Researcher: The target is a bacterial archease: MATARPRYEPLEHTAEAGIIARGATLAEAFANAAEGMYALQLELDGIEEREEREVALEGESPEALLIDWLLELIFLTDTEGLVFRRFLVEELSETRLRARAWGERFDPERHQAHNVGVKAVTRHLLEIGREDGGYRVQVLFDI

The starting antibody Fv is: VH: QVQLQQSGAELMKPGASVKISCKATGYSLTNFGMAWVKQRPGHGLEWIGEIYPSDGKTNYNEKFKGKATFTADTSSNTAYMQLSSLTSEDSAVYYCARDGFFGIIMAYWGQGTTLTVSS VL: DIQMTQTTSSLSASLGDRVTISCRASQDISNLLNWYQQKPDGTVKLLIYYANRLHSGVPSRFSGSGSGTDYSLTISNLEQEDIATYFCQQFDSSPLTFGGGTKLEIK

This is the structural model for those sequences.
Amino acid sequence: MATARPRYEPLEHTAEAGIIARGATLAEAFANAAEGMYALQLELDGIEEREEREVALEGESPEALLIDWLLELIFLTDTEGLVFRRFLVEELSETRLRARAWGERFDPERHQAHNVGVKAVTRHLLEIGREDGGYRVQVLFDI
Amino acid sequence: QVQLQQSGAELMKPGASVKISCKATGYSLTNFGMAWVKQRPGHGLEWIGEIYPSDGKTNYNEKFKGKATFTADTSSNTAYMQLSSLTSEDSAVYYCARDGFFGIIMAYWGQGTTLTVSS
Amino acid sequence: DIQMTQTTSSLSASLGDRVTISCRASQDISNLLNWYQQKPDGTVKLLIYYANRLHSGVPSRFSGSGSGTDYSLTISNLEQEDIATYFCQQFDSSPLTFGGGTKLEIK
Repeated sequence: MATARPRYEPLEHTAEAGIIARGATLAEAFANAAEGMYALQLELDGIEEREEREVALEGESPEALLIDWLLELIFLTDTEGLVFRRFLVEELSETRLRARAWGERFDPERHQAHNVGVKAVTRHLLEIGREDGGYRVQVLFDI
Repeated sequence: QVQLQQSGAELMKPGASVKISCKATGYSLTNFGMAWVKQRPGHGLEWIGEIYPSDGKTNYNEKFKGKATFTADTSSNTAYMQLSSLTSEDSAVYYCARDGFFGIIMAYWGQGTTLTVSS
Repeated sequence: DIQMTQTTSSLSASLGDRVTISCRASQDISNLLNWYQQKPDGTVKLLIYYANRLHSGVPSRFSGSGSGTDYSLTISNLEQEDIATYFCQQFDSSPLTFGGGTKLEIK
């Protein structure tokens, strides 16, 4: 992984929001993708790590696992009111993912939302690949 | 505990405007989005759009742009939808629903407000 | 817009029956689908999200299944309180769209 490249960055695309995330391992790239998704929706710096949630998934491929990883976080946020700022993918294989996320209830007096309106994680232009001794993932969101 | 209480039924004439309220209790309106949904017999449920009261951002279904306008009053914990230039096609039951931060799960719904537009 | 079709608009069943309600999307929606229950008094509740995940507090006799364009809601051991209209709703793309509903009645 090149030290000059960010862990995540917005993907420039016309009608859709997206991110590119990177890591020395695929697990790190998955964690950085989650952080990038939340950074689209709100400022992370004000979020305290008061609550932890575990995520355990089985899937057919790393691409399916990436989609399900991000969707599971979206569902936790939407059902429980939690916004996450720190992520750790502890186990990632071709068919399994185990991870943790940390954050707290959204509080508009302390947190600043961007409200981009991410609705879903799409397979359109989804990419997982190697890059300079590490990994790169690309994900688009419906808004 | 979470409840959305909507304003009562309305009987309106064509060409008028109406404002439907949705008062939230059990949570702060600014912590979530608020969706609006139209239900008319034979047309099912239609998503009108949503507002995020924390910063006032709105997203409208293109079909309802120019018809519906969303606002929120955070001091009274109440969201509003105004429908303009009413026609008989606007006769329906209208719901508010709390959606999540991302706006994909409408977990709590108001009781509905019946609007009848007749001459 | 993605069209959601529930071809059965009305269904009658007996207490204790197993009932299946179908929903079809006009394109692959990759399980990005929720199910809602609307009681006769107009009360609406979320039952299932992401095609097969049970919302908190929903009885385990409700389940969801399907993939691609074809999805189902199943109610096992039907109870009187299950008299309602059931709607599927996709969230794969904006605008969010609902099926036409399936009204369930107890014989």

How does it sit?

Modeller: All structures and outcomes here are computed, and none has been checked by experiment. Binder residues carry HC or LC for heavy or light chain, numbered sequentially along each; unprefixed residues are the target's.

In CDR-H3, HC F101 and HC F102 rest against a patch including Q41 and T77, while the loop's backbone hydrogen-bonds to D78 and K119. CDR-H2 meets N115, and the light chain covers the helical residues D68, L71, E72 and F75.

Researcher: What comes of HC T30K, LC L32V and LC Y50D together?

Modeller: They are expected to hurt. HC K30 adds a salt bridge to E109, but LC V32 leaves L71, and LC D50 loses the tyrosine's hydrogen bond to D68. Packing against F75 also thins, so the losses seem to outweigh the gain.

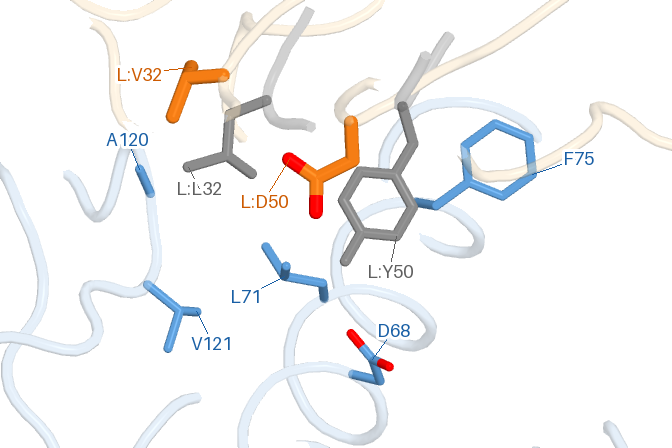
LC Y50D and LC L32V near D68, L71, F75 and A120, with old side chains gray, new ones orange and target residues blue. Here and below, any dashes link polar atoms that lie close in one sampled model; the text goes by what most predictions agree on, which may be fewer bonds.

Researcher: And LC Y50D alone?

Modeller: That too is expected to hurt. This CDR-L2 position keeps F75 but gives up L71, and a negative charge now sits beside D68, its former hydrogen-bond partner. Repulsion probably contributes.

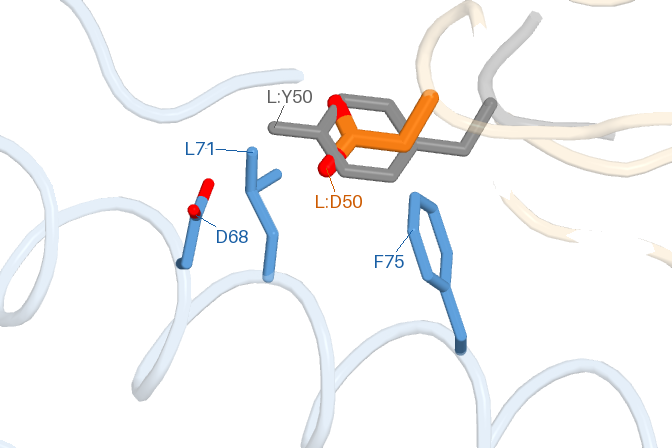
LC Y50D with target D68, L71 and F75.

Researcher: What about HC S54Y, HC F101Y and LC S94Y?

Modeller: Little change is predicted, so the starting design remains the incumbent. The pose shifts, and HC Y101 keeps T77, D78 and F106 while shedding Q41, L42, V83 and A113. HC Y54 loses the hydrogen bond to N115, and LC Y94 finds no stable partner. New hydrogen bonds elsewhere, to D78 and K119, may compensate.

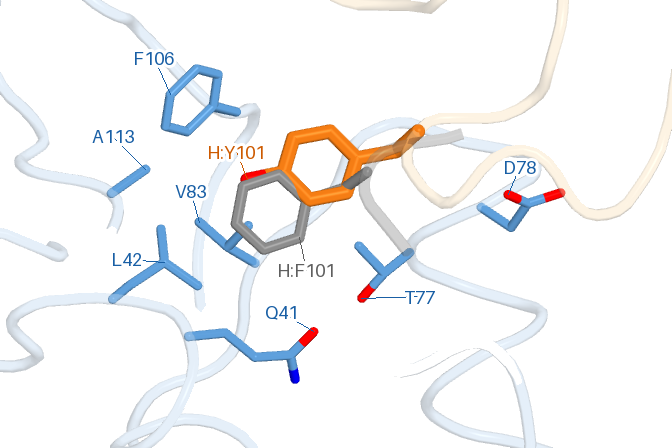
HC F101Y among target Q41, T77, D78, V83 and F106.

Researcher: How does HC D55N fare?

Modeller: This substitution is expected to help, and the candidate becomes the incumbent. Asparagine hydrogen-bonds to N115 just as aspartate does, while HC S54 loses its own bond there. The contacts don't explain the gain, though a neutral amide may be cheaper to shield from water than a carboxylate.

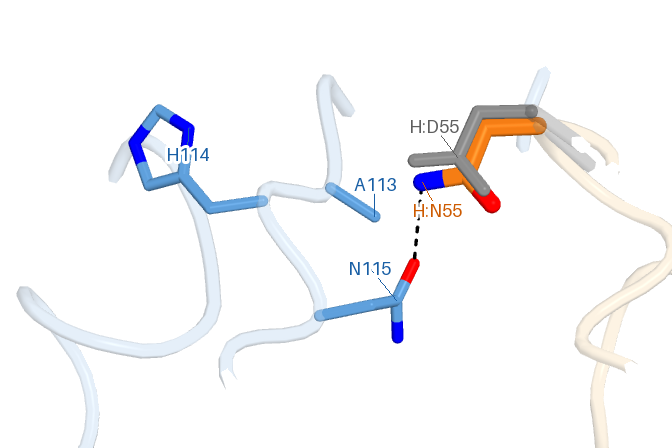
HC D55N beside target A113, H114 and N115.

Researcher: What does HC K57Y do on that background?

Modeller: It is expected to hurt. The lysine lies against N115 and hydrogen-bonds to its backbone, whereas tyrosine only grazes G117. HC N55 also loses N115, suggesting a looser CDR-H2.

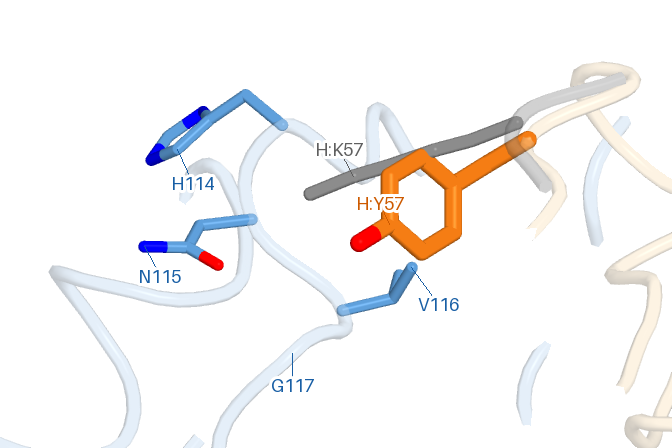
HC K57Y near target H114 through G117.

Researcher: And HC G100Y with LC L32Y?

Modeller: The pair is expected to hurt badly. In the incumbent, HC G100 skims D78 and LC L32 rests on L71 and A120; the candidate has no reliable placement. A ring may crowd CDR-H3, but this pair cannot separate the two substitutions.

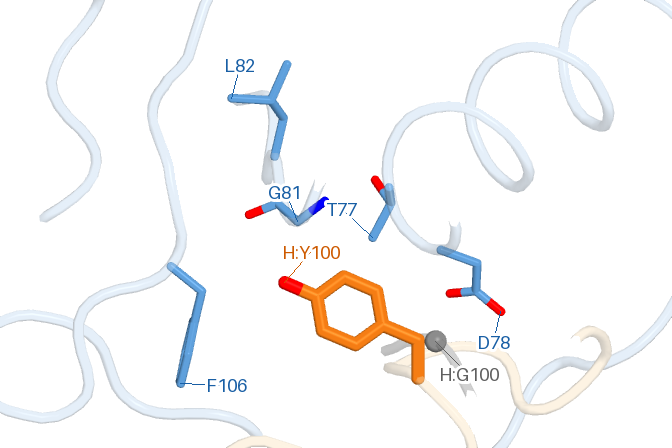
HC G100Y with target T77, D78, G81 and F106.

Researcher: How about LC Y50K, LC F91V and LC S94Y?

Modeller: They come out about even and are not kept. LC K50 trades D68 and L71 for a salt bridge to E72, plausibly suiting this acidic helix better than aspartate does. LC V91 loses F75, while LC Y94 settles against K119 and I143.

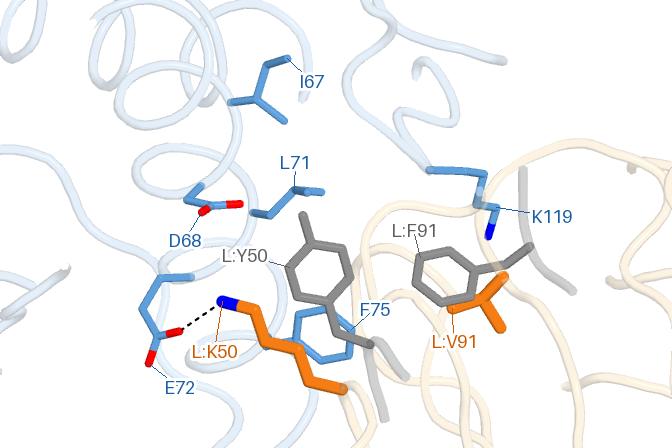
LC Y50K and LC F91V near target D68, E72, F75 and K119.

Researcher: What happens with HC T30L?

Modeller: No real difference is expected. Leucine gives up threonine's contact with P108, but HC N31 moves against F106 and P108, perhaps covering the loss. A hydrogen bond to N115 passes from HC N55 to HC S54.

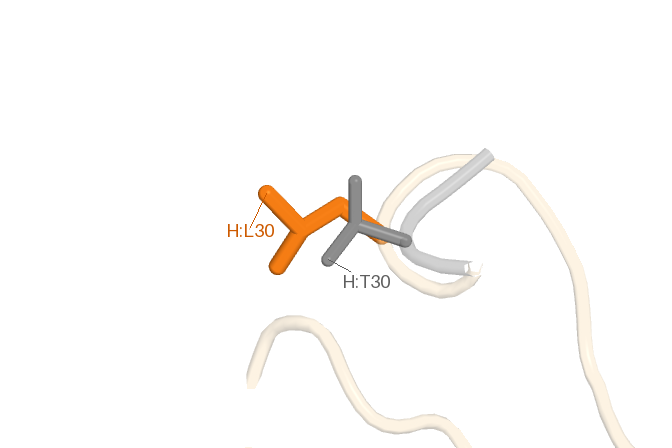
HC T30L, with the old binder laid onto the new pose.

Researcher: And HC G100H?

Modeller: Expect it to hurt severely. Again no trustworthy pose emerges, and here replacing the glycine beside D78 is sufficient. The loop probably needs glycine's small size or backbone freedom to fit around that aspartate.

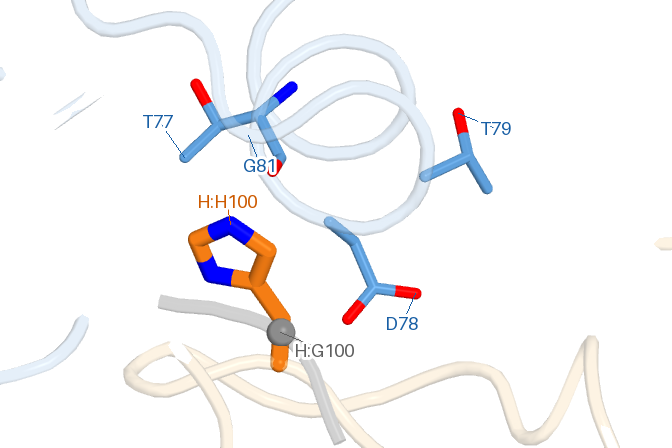
HC G100H beside target T77, D78, T79 and G81.

Researcher: What about HC K57N with LC Y49H?

Modeller: This candidate is expected to hurt. LC H49 preserves the framework contact with F75, but the shorter HC N57 loses the bond to N115's backbone, and HC G103 loses its bond to K119. That echoes HC K57Y, although either substitution could contribute.

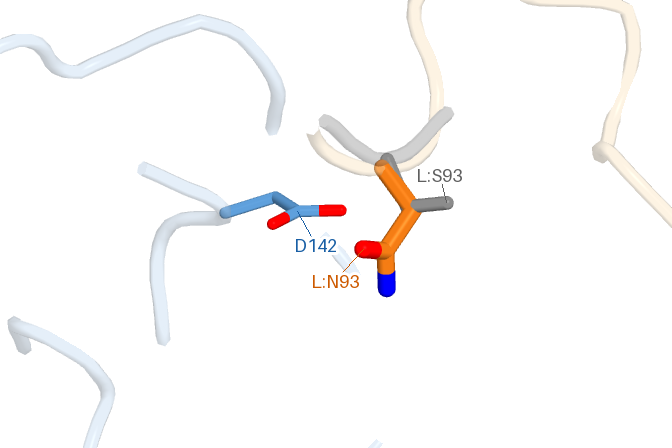
LC S93N beside target D142.

Researcher: Before that pair in the sequence of candidates comes LC S93N. How does it compare?

Modeller: It is predicted to be neutral. Serine has no lasting target contact and asparagine merely brushes D142, so little seems at stake. Neither candidate displaces the incumbent.

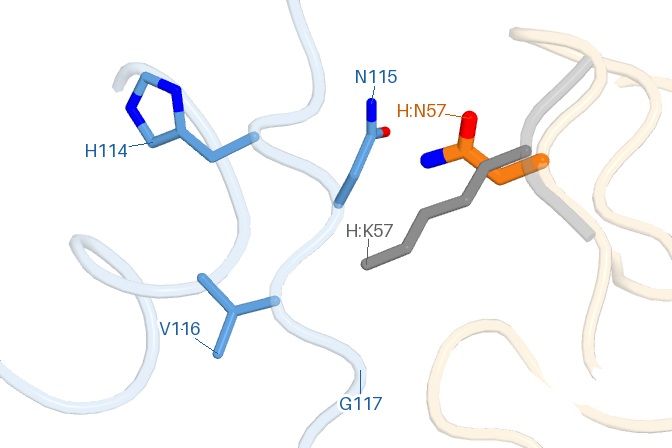
HC K57N near target H114 through G117.

Researcher: How do HC N31Y and LC D92Y fare?

Modeller: Together they are expected to help, and both are carried forward. HC Y31 turns glancing contact into packing across F106, D107 and P108. LC Y92 lies against T122 and removes a negative charge near D142, while HC N55 gains a bond to A113's backbone. Either tyrosine could be responsible.

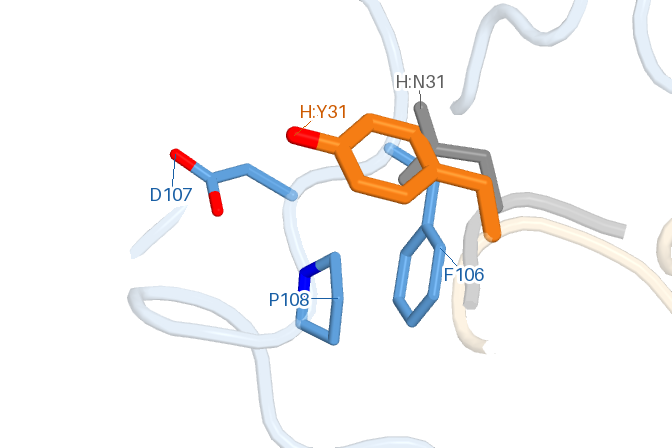
HC N31Y with target F106, D107 and P108.

Researcher: And HC N55L with HC A107G?

Modeller: That combination is expected to hurt. Leucine's side chain cannot make asparagine's hydrogen bonds to A113 and N115, and HC Y52 also leaves N115. HC position 107 has no steady contact either way, so any effect from it is probably indirect.

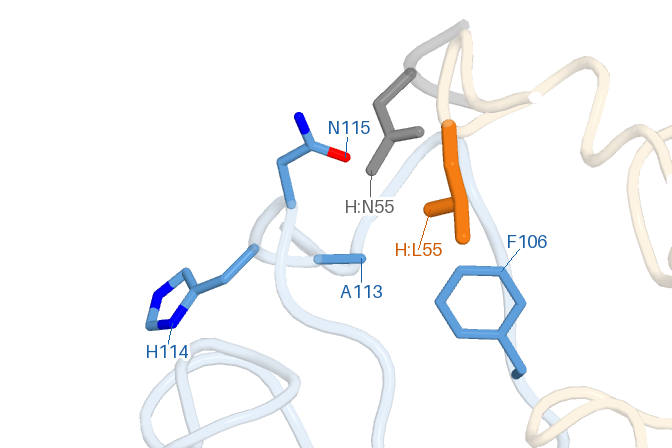
HC N55L among target F106, A113, H114 and N115.

Researcher: What do HC F32Y and HC G56D do?

Modeller: The prediction hardly moves, and the incumbent stays. Either ring at HC position 32 only skims G81, and HC position 56 remains off the interface.

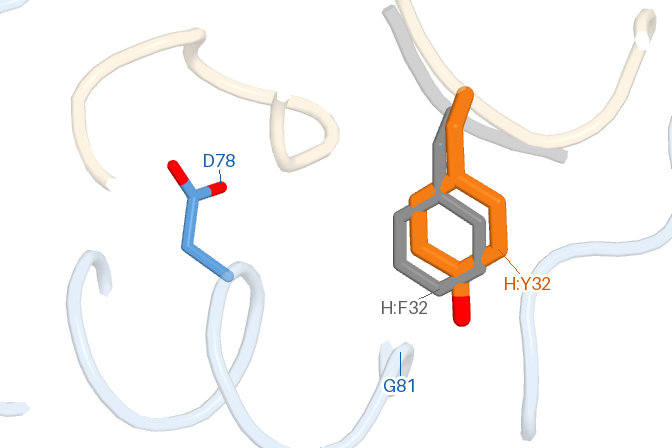
HC F32Y near target D78 and G81.

Researcher: How about HC L29F, HC F32Y and HC N55L?

Modeller: These are expected to hurt considerably. HC L55 again forfeits the bonds to A113 and N115, neither new ring engages the target, and CDR-H3 loses contacts with D78 and K119. HC F29 might disturb loop packing, but its role isn't isolated.

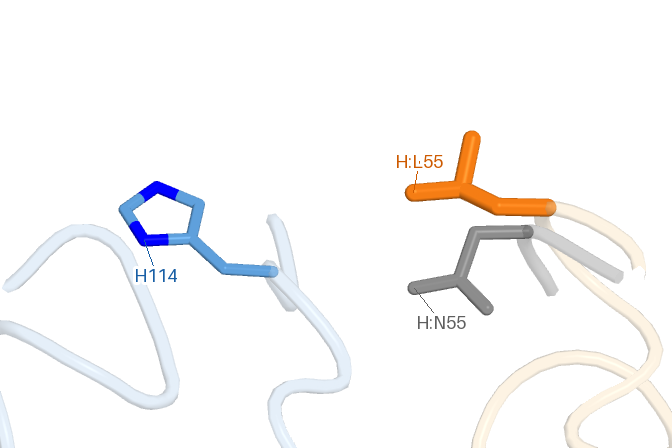
HC N55L near target H114, with the old binder laid onto the new pose.

Researcher: And HC Y31I, HC S54V and LC Y49S?

Modeller: The trio is expected to help and gives a new incumbent. HC V54 packs against P108, while HC I31 and LC S49 keep only faint contacts. The pose shifts: HC F32 gains T79 and E80, and HC R98 bonds to T79's backbone, though HC E50 loses its salt bridge to K119. The benefit may come from this reseating.

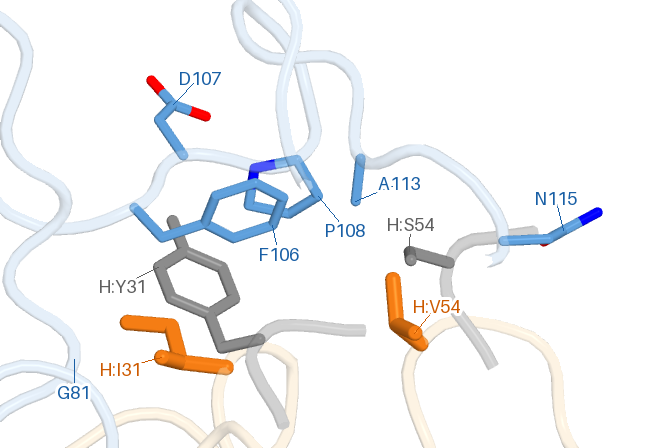
HC Y31I and HC S54V near target G81, F106, P108 and N115.

Researcher: Which design is best overall?

Modeller: That candidate, predicted to be far better than the start. It carries HC N31I, HC S54V, HC D55N, LC Y49S and LC D92Y: VH: QVQLQQSGAELMKPGASVKISCKATGYSLTIFGMAWVKQRPGHGLEWIGEIYPVNGKTNYNEKFKGKATFTADTSSNTAYMQLSSLTSEDSAVYYCARDGFFGIIMAYWGQGTTLTVSS VL: DIQMTQTTSSLSASLGDRVTISCRASQDISNLLNWYQQKPDGTVKLLISYANRLHSGVPSRFSGSGSGTDYSLTISNLEQEDIATYFCQQFYSSPLTFGGGTKLEIK

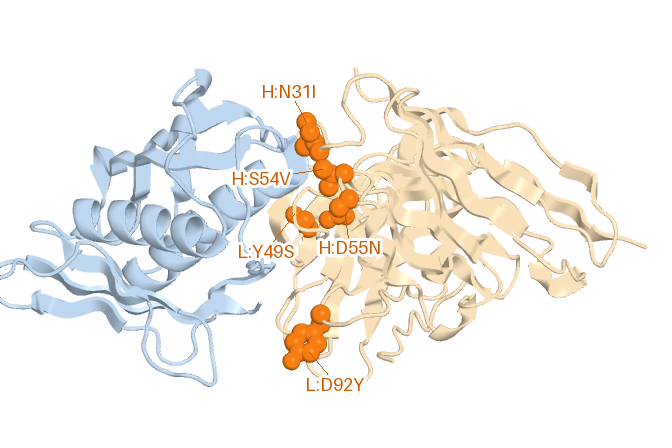
The final complex, with target pale blue, binder pale orange and side chains differing from the start as orange spheres.

Researcher: What does this target want from a binder?

Modeller: The predictions favor a CDR-H3 whose backbone hydrogen-bonds around D78, with glycine at HC 100, aromatics at HC 101 and 102, and hydrophobic side chains at HC 104 and 105. On the acidic helix, they favor LC Y50 against L71 and LC R53 pairing with D68 and E72.

They prefer asparagine at HC 55 and lysine at HC 57, although that evidence precedes the final shift in pose. HC I31, HC V54, LC S49 and LC Y92 are supported only in combination. Avoid rings at HC 100, a negative charge at LC 50 and, probably, leucine at HC 55.